Minibinder design against oyster Cerebellin-3-like

The starting design is an 85-residue minibinder that lays its second and third helices across strands and neighbouring loops of Cerebellin-3-like, a protein from oysters (Ostreidae). All structures and binding outcomes here are computed predictions, and none comes from an experiment.

Target sequence, possibly a single domain of the protein: MYIKYKSVTAACLDLGFAKKACNAGSYTEKRIVAFDVRPTNDVNNLATNGRVVFGTVDLNEAKGYNPSNGIFTAPASGVYVFDWTTMTQVGKSAYTSLVVNGKRKSWNHCNPIGSKTYVTCSKMTVVKLKQGDKVWIGVFSGPAYIYHHYTSFSGYKL

Starting binder sequence: NKFSDADLDELARFLRKEAEHLSVDVLVKLHQVVAKNGGSSAKAQRLKMEIVDVLDEKDDDDAGATPAANQEMEALMAEIMRRNQ

Computed backbone of the complex, before any changes:
């Protein structure tokens, strides 16, 4: 048994897109919002309220992420998944949070108490955004020391 | 310079007593103060972890927070910082 669609619009609706988006054709070019970015260099002594800049872009569909300043601007309203992983420099801390329009959410407390080696910490957060909302990774208690290898920031729209 | 173990115990006791009544902003300030002034003390490390545990339990920003609890925590932080200047 197999299913054939009578039109592109019918297939679009069956995949769960809104009728307005299917009829307007906007889904075909801008429905994917996703990024995956890494620091270009180690982060040293980044103060409280400092923004982590992930300057190396592996993926930036819909170009919402700006690698020059570390800010993701939501190209469309919707529910987004964000995930960031920090590897701290040996014996150092990285206390980071997701920041949405200046408001801190979701907390990544990377404090390798007593460790003589690298420690990685990850946090995933799901948030509802409006088009134009700004999202970044910020230090909520500085200073932060982040090793650029195995450190990443990723996001996508559901 | 650094907070004593007794100072950190005072902050931890107040946090445990009033956690649900403290705002996100006050909890973040507490973390900043402990991170800056607690050094490598085991009590400071535990307190920082406890603060983030409370932050993780906040379902709605400041829903249970009270001005009285916030003011008392800020006053306690200020007093402890004054003792250690």
């Amino acid at each position: 048994m197999y299913i054939k669609y009578k039109s592109v619009t019918a297939a679009c609706l069956d995949l769960g897109f809104a009728k307005k988006a299917c009829n307007a054709g906007s889904y075909t070019e801008k429905r994917i919002v996703a990024f995956d970015v890494r620091p270009t260099n180690d982060v040293n002594n980044l103060a409280t309220n400092g923004r982590v800049v992930f300057g190396t872009v592996d993926l930036n569909e819909a170009k919402g992420y700006n690698p020059s300043n570390g800010i993701f601007t939501a190209p469309a309203s919707g529910v987004y998944v964000f995930d960031w992983t920090t590897m701290t420099q040996v014996g150092k801390s990285a206390y980071t949070s997701l920041v949405v329009n200046g408001k801190r959410k979701s907390w990544n407390h990377c404090n390798p108490i007593g460790s003589k080696t690298y420690v990685t910490c990850s946090k995933m957060t799901v948030v509802k955004l409006k088009q134009g909302d700004k999202v970044w990774i910020g230090v909520f208690s500085g200073p932060a020391y982040i090793y650029h290898h195995y450190t990443s920031f990723s996001g996508y729209k559901l | 310079n650094k907070f004593s173990d007794a100072d950190l115990d005072e902050l931890a006791r107040f946090l445990r007593k009033e956690a649900e009544h403290l705002s996100v902003d006050v909890l973040v300030k507490l973390h900043q103060v402990v991170a800056k002034n607690g050094g490598s003390s085991a009590k400071a490390q535990r307190l920082k972890m406890e603060i983030v545990d409370v932050l993780d339990e906040k379902d709605d920003d400041d829903a249970g927070a009270t001005p009285a609890a916030n003011q008392e925590m800020e006053a306690l932080m200020a007093e402890i910082m004054r003792r250690n200047q």

On binder helix 2, Val24 and Val28 rest against target Trp107. Binder His31 sits among target Tyr95, His109, Phe140 and Ser141, while binder Gln32 hydrogen bonds to the target loop at Phe140 and Ser141. On helix 3, Gln45 reaches target Asn111 and Ile113, Lys48 hydrogen bonds to target Tyr95, Val52 lies against target His109, Leu55 meets target Trp107, and Asp56 forms a salt bridge with target Lys123.

Each round mutates the current lead, the best design so far, and is compared with it. All mutations are in the binder.

Round 1 makes Val52→Thr and Leu55→Arg, and the variant is predicted to bind far worse. It has no reliable bound structure, so the starting design stays. These helix 3 residues had covered target His109 and Trp107, and a hydroxyl and a charge are probably poor substitutes for hydrocarbon against those rings.

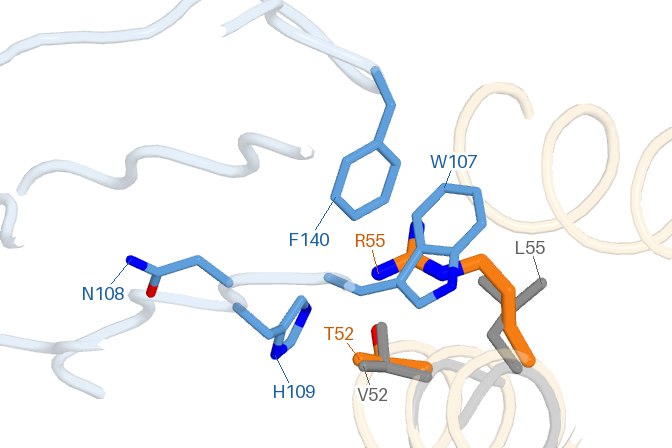
Val52→Thr and Leu55→Arg overlaid on the earlier pose near target Trp107, His109 and Phe140, with old side chains gray, new ones orange and target residues blue. Throughout, dashed lines are the polar contacts of just the one model drawn; the text counts only contacts that most of the models share.

Round 2 pairs Ala35→His with Gln45→Asp for a predicted gain. Ala35, on helix 2, only grazed target Ser141, whereas histidine packs against both Ser141 and Tyr95. Asp45 keeps the glutamine's hydrogen bond to target Asn111 and its contact with Ile113. The added surface at position 35 is a plausible cause, though neither mutation is tested alone. Both enter the current lead.

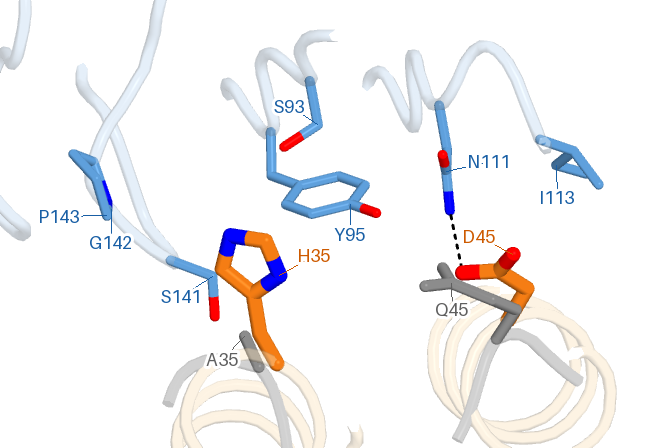
Ala35→His and Gln45→Asp with target Tyr95, Asn111, Ile113 and Ser141.

In round 3, Gln32→Leu with Val52→Asn is expected to reduce affinity sharply, and no dependable pose emerges. Leucine cannot make Gln32's side-chain hydrogen bond to the backbone of target Phe140. Asparagine brings a polar amide to where Val52 lay against target His109 and Phe140. Either mismatch could be responsible.

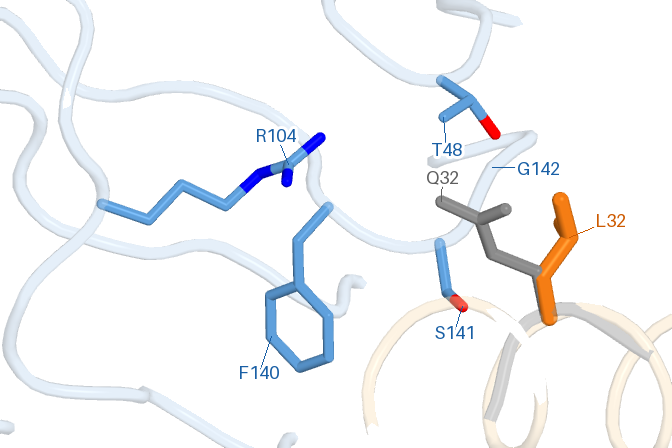
Gln32→Leu superposed on the earlier pose beside target Thr48, Phe140 and Ser141.

Round 4 brings Val28→Ala and Asp61→Leu, which underperform in silico. Alanine gives up the valine's contact with target Trp107 and merely brushes Arg104, and binder Asp45 loses touch with target Ile113. Position 61, in a binder loop, skims target Lys103 before and after. Less cover for the tryptophan is a likely cost, although removing an acid near a lysine may also matter.

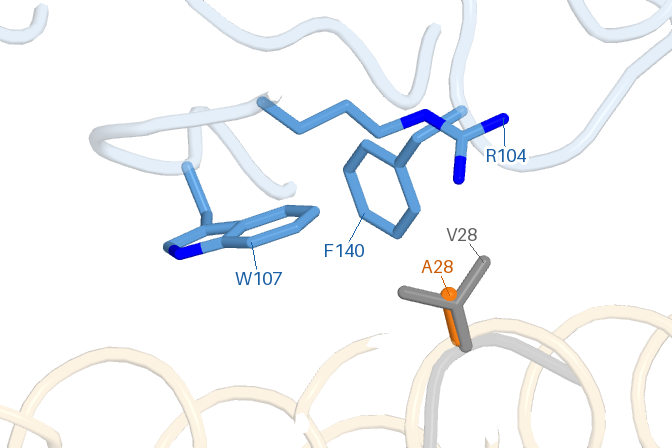
Val28→Ala with target Arg104, Trp107 and Phe140.

Gln32→Tyr and His35→Leu, in round 5, give a large predicted loss. The binder cannot be placed with confidence. Gln32 had hydrogen bonded to the target's Phe140–Ser141 loop, and His35 had packed on target Tyr95 and Ser141. A bulky ring and a purely nonpolar side chain may suit that loop's exposed polar groups poorly.

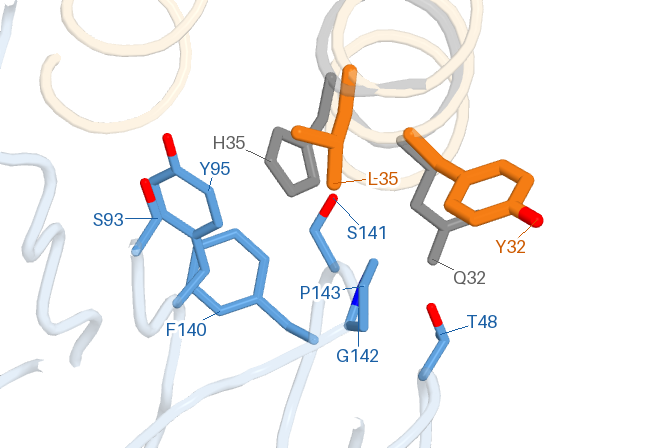
Gln32→Tyr and His35→Leu with target Ser93, Tyr95, Phe140 and Ser141.

Round 6 tries Gln32→Asn and Asp61→Trp, and is predicted to bind much worse. The shorter amide still bonds to the backbone of target Phe140 and adds a bond to target Thr48, but the backbone hydrogen bond with Ser141 is gone. Trp61 finds no stable partner, and binder Asp45 again parts from target Ile113. These modest changes do not readily explain so large a drop.

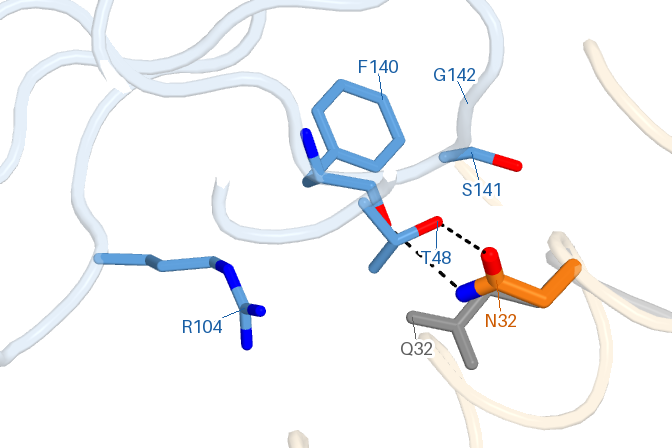
Gln32→Asn with target Thr48, Phe140 and Ser141.

With Asp45→Glu and Asp56→Tyr, round 7 falls far behind in silico. Glu45 keeps the same contacts with target Asn111 and Ile113. Tyr56 trades the salt bridge to target Lys123 for packing against Lys123 and Trp107, plus a hydrogen bond to the Trp107 backbone. The lost charge pair or the ring's bulk could be costly, but the contacts do not settle it.

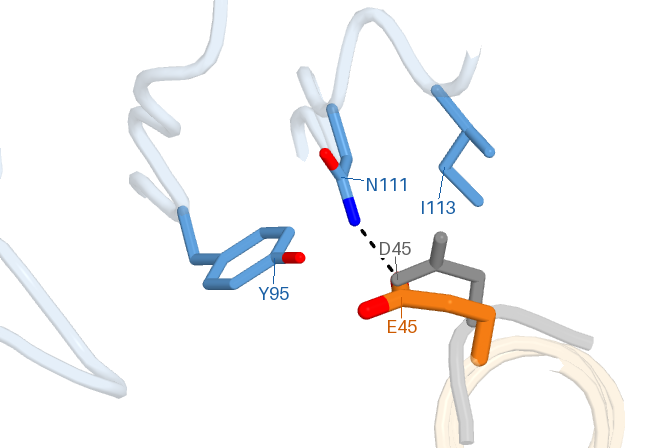
Asp45→Glu with target Tyr95, Asn111 and Ile113.

Round 8 combines Gln32→Phe with Asp61→Gly and is expected to reduce affinity greatly. Phenylalanine loses the glutamine's hydrogen bonds and makes only glancing contact with target Thr48, Ser141 and Gly142. Gly61 stays marginal to target Lys103, while binder Val52 gains contact with target Trp107. Losing the attachment at position 32 seems the likelier cause, though the loop mutation cannot be excluded.

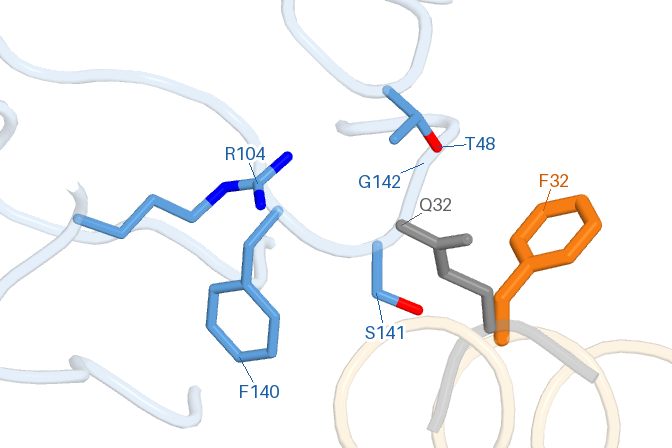
Gln32→Phe with target Thr48, Phe140, Ser141 and Gly142.

In round 9, Met49→Lys with Asp56→Asn outperforms the current lead in silico. Lys49, on helix 3, lies against target His109 as methionine did, presumably using its hydrocarbon stem. Asn56 gives up the salt bridge to target Lys123, packs on Trp107 and hydrogen bonds to its backbone. Binder Val52 also reaches that tryptophan, while binder Lys48 loses its bond to target Tyr95. The salt bridge therefore looks dispensable. Tyr56 made a similar backbone bond in a poor variant, so compact size may matter too, although the accompanying mutations differ. Both changes are carried forward.

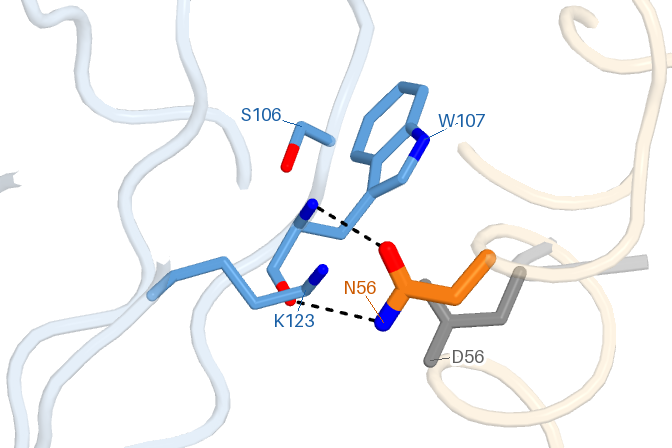
Asp56→Asn with target Ser106, Trp107 and Lys123.

Round 10 introduces His31→Asn and His35→Ile, and the predicted loss is large. No convincing complex forms. His31 had packed against target Tyr95, Phe140 and Ser141 and hydrogen bonded to the serine, with His35 one helical turn away. Asparagine keeps polarity and isoleucine keeps bulk, but neither offers histidine's combination of a flat ring and bonding nitrogens.

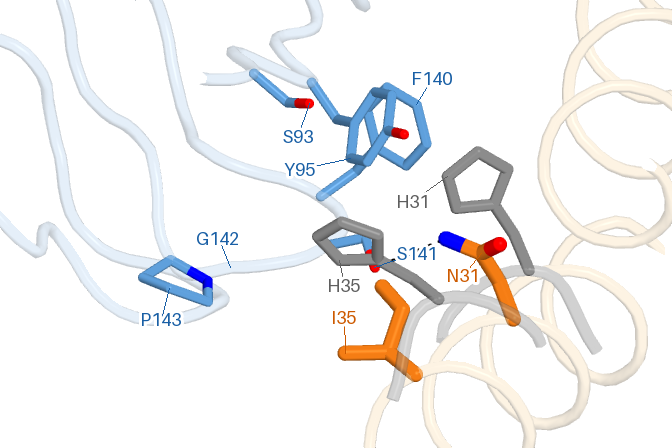
His31→Asn and His35→Ile with target Tyr95, Phe140 and Ser141.

For round 11, Val28→Leu and His31→Leu are predicted to weaken binding greatly, and the pose is uncertain. The longer side chain at 28 may crowd target Trp107, where valine fitted. Leucine at 31 cannot supply the hydrogen bond to target Ser141.

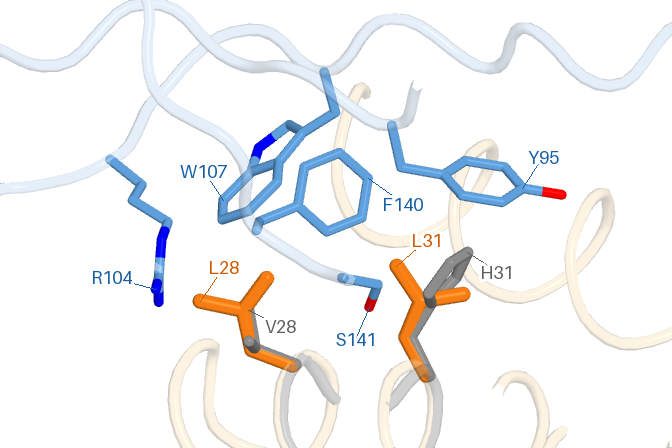
Val28→Leu and His31→Leu mapped onto the earlier pose near target Tyr95, Trp107, Phe140 and Ser141.

The round 12 variant, His35→Asn with Leu55→Phe, underperforms heavily in silico. Its placement is unresolved. Asparagine offers less surface than His35 presented to target Tyr95 and Ser141. Phenylalanine stays hydrophobic, but its rigid ring may not fit against target Trp107 as leucine did.

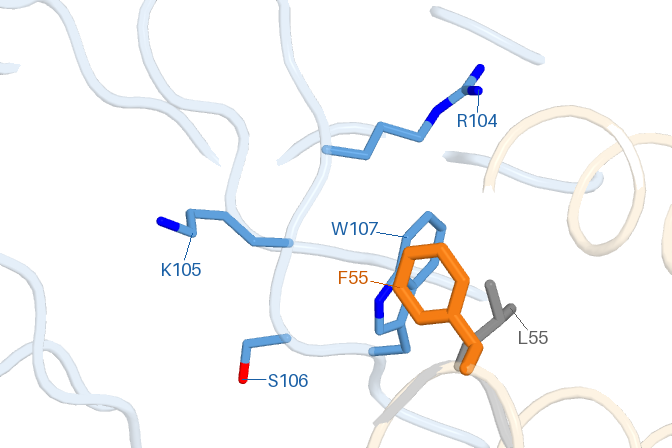
Leu55→Phe overlaid on the earlier pose beside target Arg104, Lys105, Ser106 and Trp107.

Round 13 makes His31→Tyr and Leu55→Gln, with a steep predicted loss and no trustworthy pose. Tyrosine keeps a ring, but its hydroxyl lies farther out than the histidine nitrogen that bonded to target Ser141. Glutamine places a polar group where Leu55 covered target Trp107.

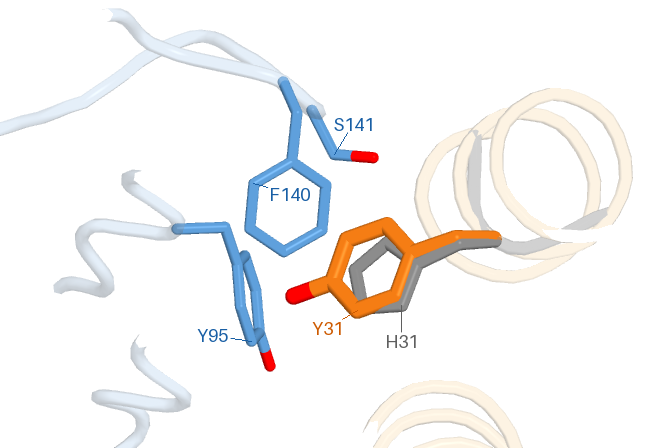
His31→Tyr superposed on the earlier pose among target Tyr95, Phe140 and Ser141.

His31→Met and His35→Ile, in round 14, are expected to bind far more weakly. Again no clear binding arrangement appears. Both replacements could offer hydrophobic surface to target Tyr95, but neither is a good hydrogen-bonding partner for target Ser141, which suggests that bulk alone is insufficient here.

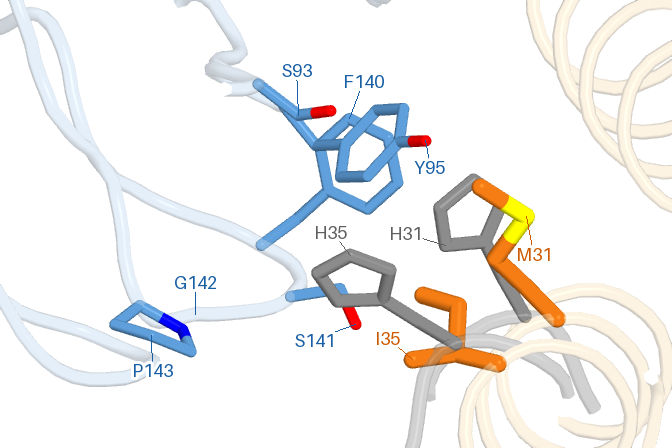
His31→Met and His35→Ile with target Tyr95, Phe140 and Ser141.

In round 15, Val52→Leu and Asn56→Leu bring a large predicted loss, with no settled pose. Val52 had nestled among target Trp107, His109 and Phe140, where an extra carbon may not fit. Leucine at 56 resembles asparagine in size but cannot bond to the target Trp107 backbone through its side chain.

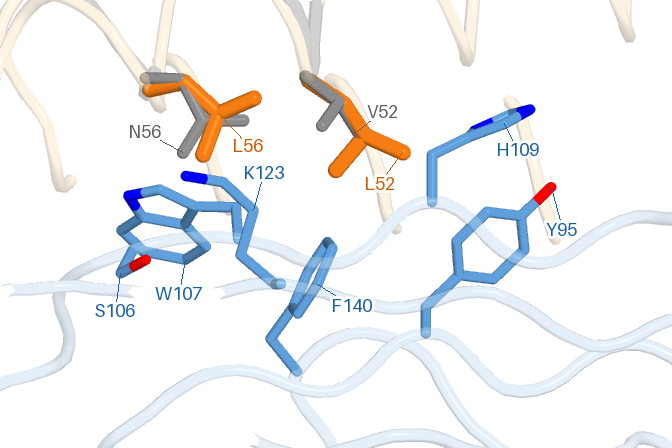
Val52→Leu and Asn56→Leu mapped onto the earlier pose near target Trp107, His109, Lys123 and Phe140.

Round 16 joins His31→Val to Gln32→Ile and is predicted to bind much worse. The complex cannot be modelled reliably. These branched hydrocarbons remove the groups that hydrogen bonded to target Ser141 and the Phe140 backbone, probably loosening the hold of helix 2 on that loop.

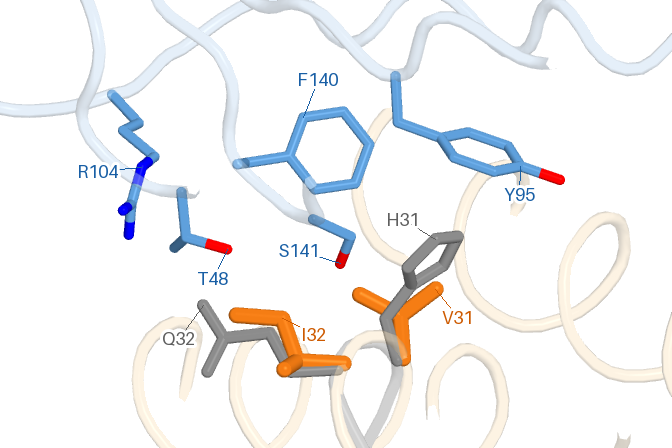
His31→Val and Gln32→Ile overlaid on the earlier pose near target Tyr95, Phe140 and Ser141.

Round 17 makes Lys48→Leu and Asp60→Glu, which are expected to enhance affinity. Binder Lys48 was by now only brushing the target, and leucine likewise just grazes target Tyr95 and His109. In the binder loop, Asp60 had skimmed target Lys103, whereas the longer Glu60 forms a salt bridge with target Lys105. Binder His35 shifts from packing on target Ser141 to hydrogen bonding with its side chain and backbone, and also bonds to target Ser93. Binder Val52 loses contact with target Phe140. The new polar links plausibly explain the gain, though neither mutation can take sole credit. Both join the current lead.

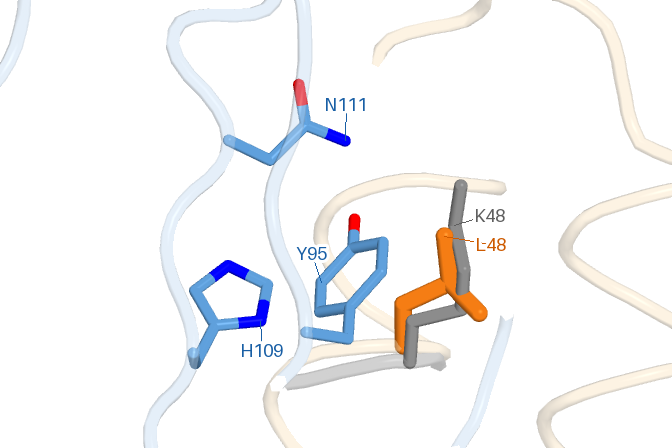
Lys48→Leu with target Tyr95, His109 and Asn111.

In round 18, His31→Trp with His35→Ala underperforms by a wide margin in silico and yields no credible pose. Tryptophan may be too large for the space beside target Tyr95 and Phe140. Alanine gives up His35's hydrogen bonds to target Ser93, Ser141 and Gly142, along with its packing on Tyr95.

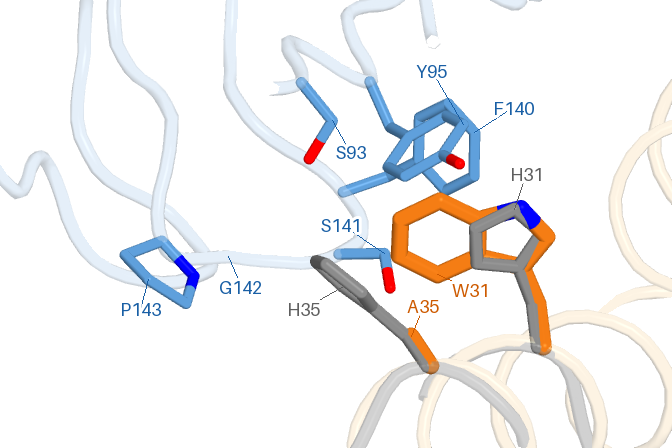
His31→Trp and His35→Ala superposed on the earlier pose near target Ser93, Tyr95, Phe140 and Ser141.

The best design overall comes from round 17 and carries Ala35→His, Gln45→Asp, Lys48→Leu, Met49→Lys, Asp56→Asn and Asp60→Glu. It is predicted to bind far better than the starting design, and its interface is modelled with confidence.

Final binder sequence: NKFSDADLDELARFLRKEAEHLSVDVLVKLHQVVHKNGGSSAKADRLLKEIVDVLNEKDEDDAGATPAANQEMEALMAEIMRRNQ

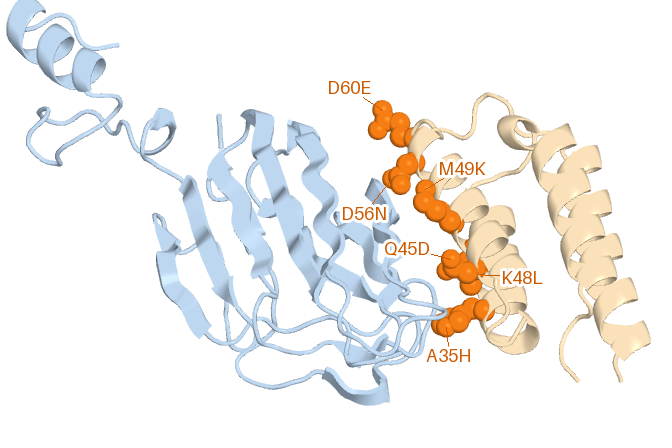
The whole final complex, with the target pale blue, the binder pale orange and side chains that differ from the start as orange spheres.

The predictions favor a binder that combines compact hydrophobic contacts with well-placed polar groups. Around target Trp107 and His109, they favor valine at binder positions 24, 28 and 52 and leucine at 55. Around target Tyr95 and the Phe140–Gly142 loop, they favor histidine at 31 and 35, able both to pack and to hydrogen bond, and glutamine at 32. The rest of the preferred interface has Asp45 bonding to target Asn111, Lys49 lying along target His109, Asn56 bonding to the target Trp107 backbone and Glu60 pairing with target Lys105. Binder position 48 needs no charge and accepts leucine.

The predictions argue against replacing His31, Gln32 or His35, even with other polar or aromatic residues. They also disfavor resizing Val28, putting polar or larger residues at 52 and 55, and placing leucine or tyrosine at 56. Every variant lacking Asp61 is predicted to bind worse, but each also alters helix 2. Because all mutations come in pairs, the preference at any single position remains an inference.